Substitutions in a minibinder against cytokinin riboside 5'-monophosphate phosphoribohydrolase

The target is a bacterial cytokinin riboside 5'-monophosphate phosphoribohydrolase.

Target sequence: MKLAVYCGSKPGKDPRYAQEAKALGQSMVEHHWDLVFGGGHSGLMGIVADAVLAHGGRAYGVIPEALVDREMAHQGLTELHTVKDMHERKMQMMNMADAFVALPGGPGTMEELFEVWTWHMLNYHQKPCFLLNLYGYYDAFITLLDNMISHEFAWPEVTRSLVVLDSVEELMQRLRRH

Starting binder sequence: MKANIKELNLKTIEEIKKALKEGREELKGYSIYTKALFYAQVAKKSGNIDLVRKFVYEYEDEEQRKVFETFLRYLQ

The two are predicted to dock like this:
Amino acid sequence: MKLAVYCGSKPGKDPRYAQEAKALGQSMVEHHWDLVFGGGHSGLMGIVADAVLAHGGRAYGVIPEALVDREMAHQGLTELHTVKDMHERKMQMMNMADAFVALPGGPGTMEELFEVWTWHMLNYHQKPCFLLNLYGYYDAFITLLDNMISHEFAWPEVTRSLVVLDSVEELMQRLRRH
Amino acid sequence: MKANIKELNLKTIEEIKKALKEGREELKGYSIYTKALFYAQVAKKSGNIDLVRKFVYEYEDEEQRKVFETFLRYLQ
Repeated sequence: MKLAVYCGSKPGKDPRYAQEAKALGQSMVEHHWDLVFGGGHSGLMGIVADAVLAHGGRAYGVIPEALVDREMAHQGLTELHTVKDMHERKMQMMNMADAFVALPGGPGTMEELFEVWTWHMLNYHQKPCFLLNLYGYYDAFITLLDNMISHEFAWPEVTRSLVVLDSVEELMQRLRRH
Repeated sequence: MKANIKELNLKTIEEIKKALKEGREELKGYSIYTKALFYAQVAKKSGNIDLVRKFVYEYEDEEQRKVFETFLRYLQ
């Protein structure tokens, strides 16, 4: 089984984000989940990949040719899929993954999450989409989701297609049920 | 939603054309990737790739056509 992880290319200010990324990478290997990610070596992205590899797991990176130098491609991945462009990256990652999770990150992390979540809402895939709300990082975003419902821009059923969790342990328990 | 592939009836040419028109309208404001995946899914589910391609090339710009062809390849 493969888990796509979207997260920051920076570690963030709070050192606990890096600690959780390490814990996720270790727990993925213990539960036999391979990593699918953007292929970079920096920030939380690199920390998850390093943790998976250090525990003898598999890490699969998908990187567009034009971004190889900019993203500073991770050395030592199980496989690095160099694709022509961002269009191929999106489909390749979606095809490889059995589930999706977003860790703390910036606008790029949110863009990736919103895309796979929208595709789930439209039944273009049936793979679960998770948001890992570590230490309340996504509390403001959850409030925005509630506002979308209360202002009738979204339905409760649609919002429930994104599973919000508070810990790596809870995430791995949910993944065992799939 | 009319773009929800699970809710589409795609048995006849007229049903496919209706689904493409209504789905395109509903997906106004969605990303180029979501639109492309909609078209690719209709092509796969209906089995009428040529009809869907003709629609995409008639109603969408060059960038949308390119992403559609990429996504279609990944689904086939």

All structures here are computer models, and every effect on binding is predicted from their interfaces rather than measured.

1. What does Y74N, in the binder's fourth helix, do to the starting design? It ranks far worse. The tyrosine lies against target E88, M91 and Q92 and hydrogen-bonds to E88, whereas the variant cannot be placed reliably on the target. Asparagine can also form hydrogen bonds, but it is probably too short and polar to cover this patch.

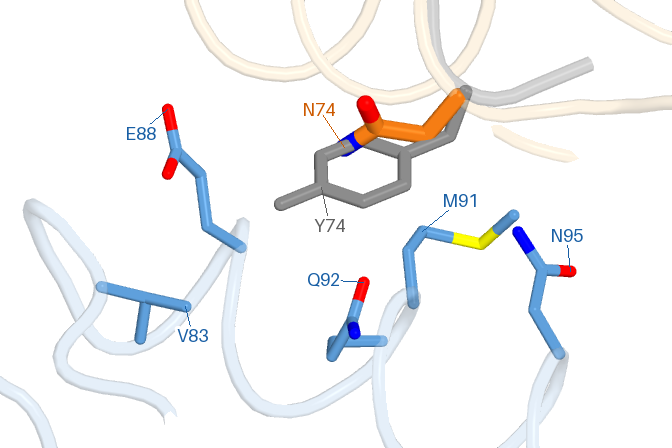
Y74N is overlaid on the earlier pose near target E88, M91 and Q92, with the old side chain gray, the new one orange and target residues blue. Dashes in these pictures mark polar contacts in a single prediction; the description keeps to bonds found in a majority of the models.

2. How do V67R and F71W, both in that helix, fare together? The pair is computed to be highly unfavorable. In the starting design, binder V67 touches target H87, and binder F71 rests against target H87, M91 and W119. The variant has no dependable binding geometry. Both replacements are larger and may crowd the area around H87, but their effects cannot be separated.

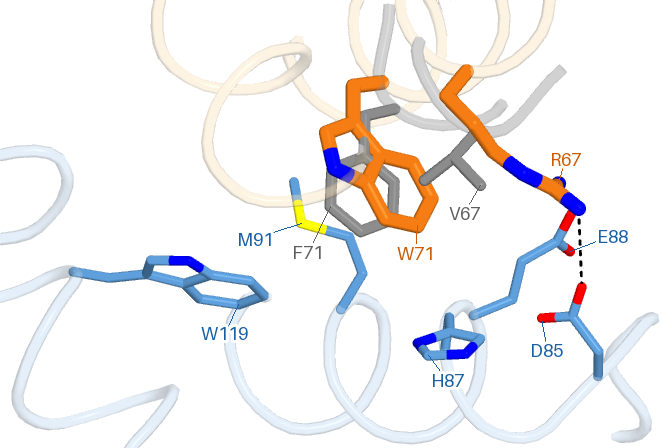
V67R and F71W are shown with target D85, H87, E88, M91 and W119.

3. What comes of Q41N, which shortens a side chain in the binder's second helix by one carbon? The variant ranks better and becomes the current lead. Glutamine touches target Y124 and hydrogen-bonds to its backbone, while asparagine keeps the contact without the bond. Elsewhere, binder T70 loses touch with target H87. These losses do not explain the gain, though they suggest that this hydrogen bond is dispensable.

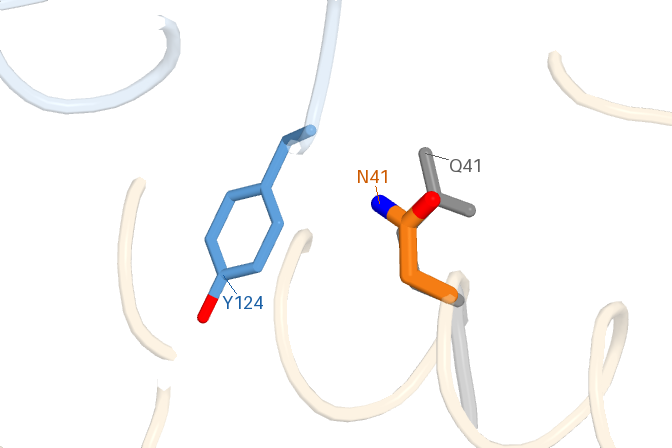
Q41N is shown beside target Y124.

4. What happens with N4L, in the binder's opening loop, together with F71H? The combination is predicted to be strongly deleterious, and the variant's position on the target is uncertain. Binder N4 touches target L122 and N123 and hydrogen-bonds to N123, which a leucine side chain cannot do. Histidine at binder position 71 offers a smaller, more polar ring to the largely nonpolar surface of target M91 and W119. Either change could be responsible.

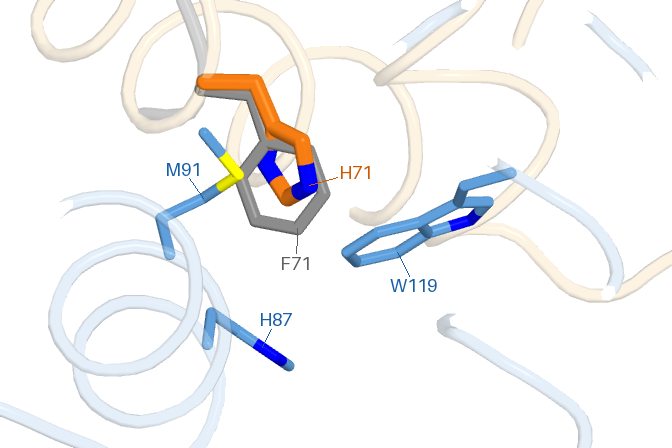
F71H is overlaid on the earlier pose with target H87, M91 and W119.

5. How does the second helix respond to T34H? This variant ranks far below the current lead. The threonine hydrogen-bonds to target E115 and W119 and nestles against W119. With histidine, the model finds no convincing arrangement of the complex. A bulky ring probably cannot occupy the same space or put its polar atoms where the threonine hydroxyl sits.

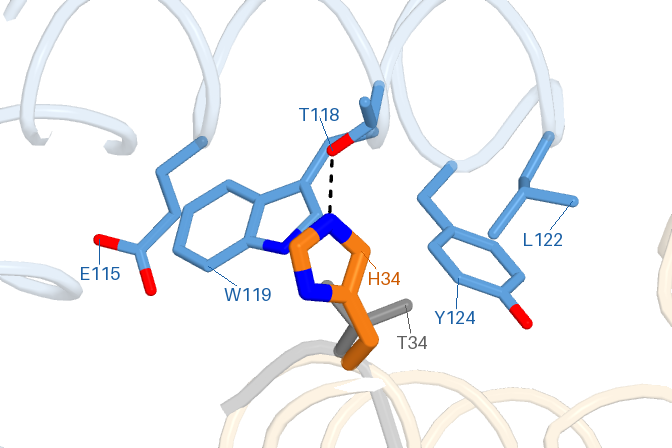
T34H is shown among target E115, T118, W119, L122 and Y124.

6. What about Y30T, in the loop just before that helix? The computed effect is very unfavorable. Binder Y30 leans on target T118, and the threonine variant has no reliable placement. The much shorter side chain may fail to reach T118, or the ring may help shape the binder's own loop. So modest a contact does not fully explain so large a drop.

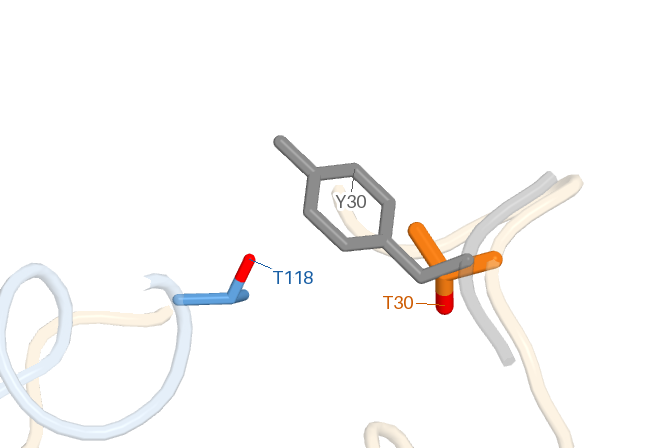
Y30T is overlaid on the earlier pose next to target T118.

7. Where does Y74W rank? It ranks far worse. In the current lead, binder Y74 covers target E88, M91 and Q92, and its backbone hydrogen-bonds to target N95. Tryptophan leaves the binding geometry unresolved, plausibly because its broad, rigid ring system fits poorly here. Taken with Y74N, this suggests that the site needs nonpolar reach but has limited room.

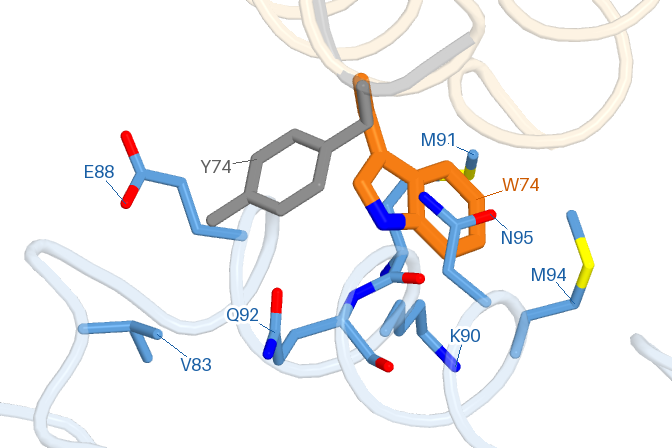
Y74W is overlaid on the earlier pose near target E88, M91, Q92 and N95.

8. What is the effect of N4D, which puts a negative charge in the opening loop? It is predicted to be about neutral, so the current lead stays. Like asparagine, aspartate touches target L122 and N123 and hydrogen-bonds to N123. The two side chains are almost the same shape and both accept hydrogen bonds, which probably explains why the charge makes little difference.

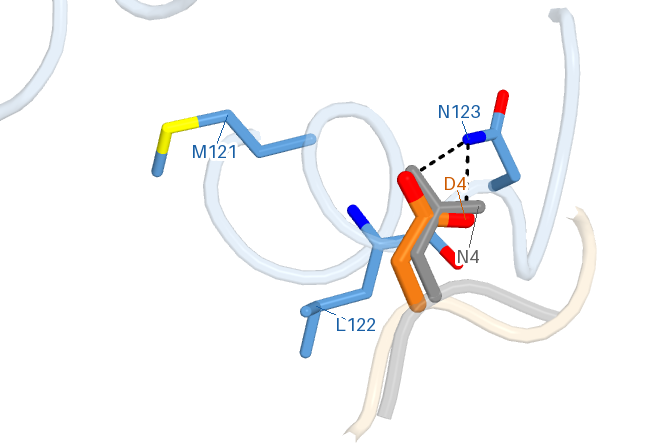
N4D is shown with target M121, L122 and N123.

9. How does the neighboring substitution A3V turn out? It ranks worse. Valine keeps the hydrogen bond from this position's backbone to target Y124 and adds a contact with target L122. Farther away, binder T70 regains target H87, while binder L75 loses target M91. The branched side chain may nudge the binder into a poorer overall fit, so an added local contact need not be an improvement.

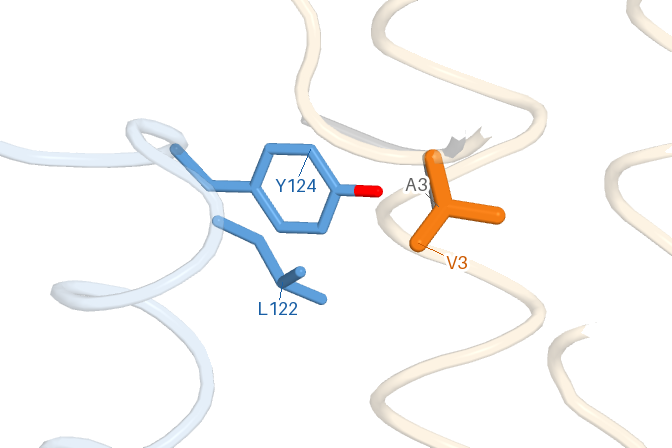
A3V is shown beside target L122 and Y124.

10. What follows from F38L in the second helix? The substitution is computed to be unfavorable. Phenylalanine sits against target Y124, which leucine only grazes, and binder F71 also loses its contact with target W119. Leucine is still hydrophobic, but it seems to lack the reach and flat face that let one aromatic ring settle against another.

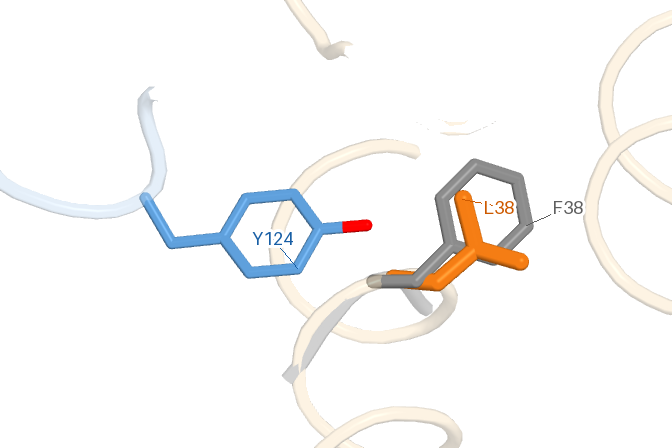
F38L is shown next to target Y124.

11. How do N4E and V67I perform as a pair? Together they are predicted to be severely deleterious, and no trustworthy complex emerges. Each adds a carbon, relative to aspartate and valine respectively. Glutamate may overshoot the hydrogen bond that binder N4 makes with target N123, or isoleucine may crowd target H87 where binder V67 touches it. Neither is tried alone, so the cause stays open.

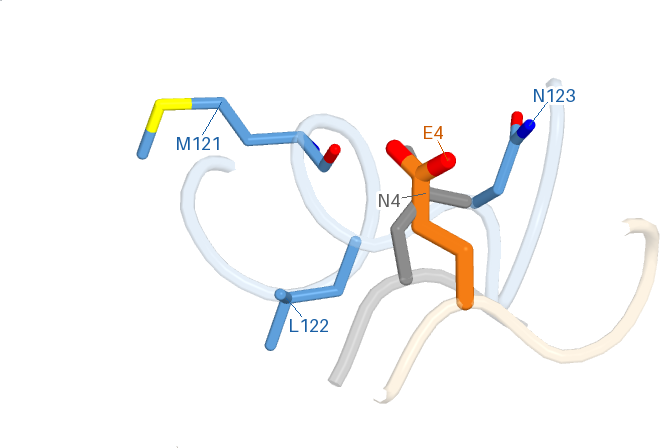
N4E is shown with target M121, L122 and N123.

12. What does T70A do in the fourth helix? It ranks much worse than the current lead. Binder T70 rests against target E88, and with alanine the binder's placement becomes doubtful. Alanine generally suits helices, so the loss of threonine's bulk or hydroxyl near E88 is a plausible cause, although the contacts account poorly for the size of the effect.

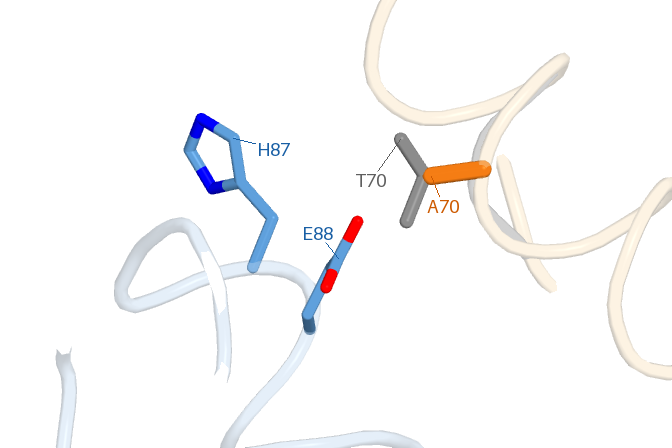
T70A is overlaid on the earlier pose near target H87 and E88.

13. What happens when N4D is combined with Y33D, in the second helix? The pair ranks far better, and both substitutions enter the current lead. Binder D4 keeps the asparagine's contacts. Binder Y33 hydrogen-bonds to target H87 and lies against target H87, K90 and E115. D33 retains the contact and bond with H87 and forms a salt bridge with the positive K90, though it also sits near the negative E115. Since N4D alone is predicted to be neutral, Y33D probably supplies the gain, with attraction to K90 apparently outweighing repulsion from E115.

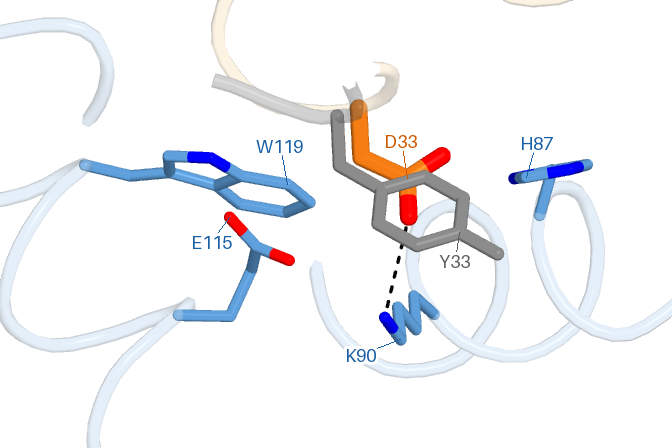
Y33D is shown among target H87, K90, E115 and W119.

14. What is the result of T34S, which keeps the hydroxyl and removes a methyl group? It is computed to be strongly unfavorable, with no settled position for the binder. Serine could in principle repeat threonine's hydrogen bonds to target E115 and W119. The methyl group may be needed to fill the space against W119 and hold the hydroxyl in position. With histidine also ranking far worse, this site appears to select for threonine's exact shape.

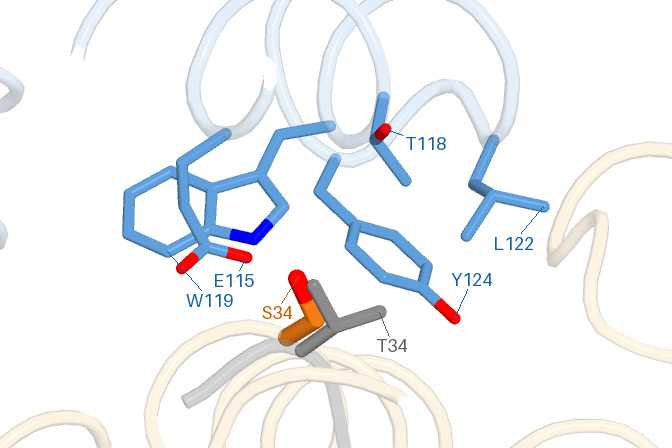
T34S is overlaid on the earlier pose among target E115, T118, W119, L122 and Y124.

15. How does Y74M compare with the current lead? It is predicted to be beneficial and is carried forward. Binder Y74 now touches target E88, M91, Q92 and N95. Methionine keeps the contacts with E88, M91 and Q92, its backbone hydrogen-bonds to N95, and binder Q76 comes to rest against N95 too. A long, flexible, nonpolar side chain may follow this surface better than short, polar asparagine or the rigid rings of tyrosine and tryptophan.

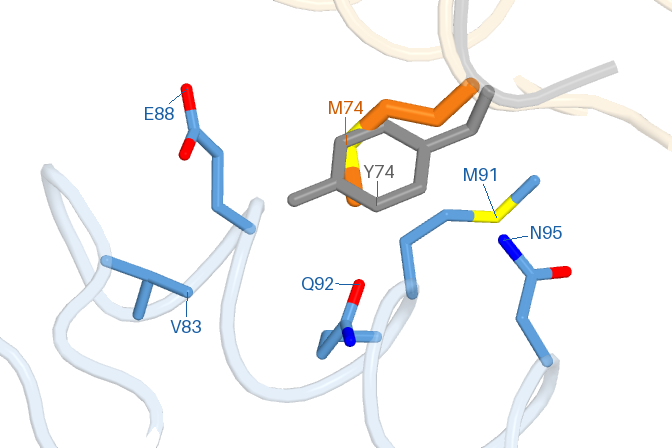
Y74M is shown near target E88, M91, Q92 and N95.

The best design overall carries N4D, Y33D, Q41N and Y74M. It ranks far better than the start, and its interface is predicted with confidence.

Final binder sequence: MKADIKELNLKTIEEIKKALKEGREELKGYSIDTKALFYANVAKKSGNIDLVRKFVYEYEDEEQRKVFETFLRMLQ

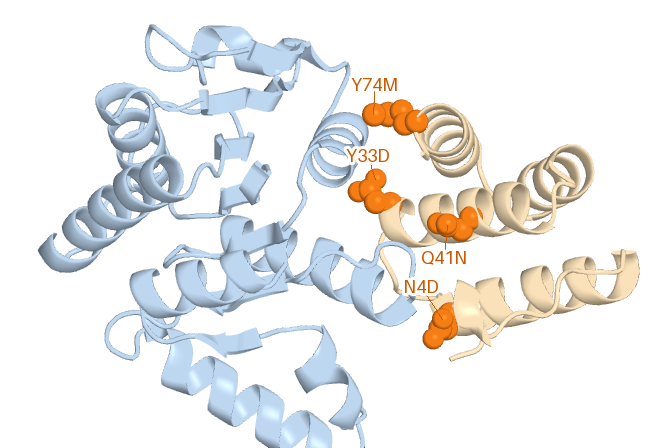
The final complex is shown with the target pale blue, the binder pale orange and the side chains that differ from the start as orange spheres.

Against this target, the predictions favor a binder that covers the patch formed by target M91, W119 and Y124 with hydrophobic side chains, here binder L37, F38, F71 and L75, with an aromatic ring at position 38. They favor methionine at binder position 74 beside target M91, and asparagine over glutamine at 41 beside target Y124.

Among the polar contacts, they favor aspartate at binder position 33 facing target H87 and K90, and threonine at 34 facing target E115 and W119. Binder Y30 and T70 are best kept, as is a small residue at position 3, with asparagine or aspartate at 4. The backbone bond from binder I5 to target L122, the hydrogen bond from binder S31 to target E115 and the salt bridge from binder R73 to target E88 appear in both the starting and final models, but their importance is untested.

The predictions disfavor the smaller side chains tried at binder positions 30, 38 and 70, valine at 3, histidine or serine at 34, and asparagine or tryptophan at 74. Changes at 67 and 71 rank poorly only as parts of pairs, so keeping valine and phenylalanine there is the cautious choice.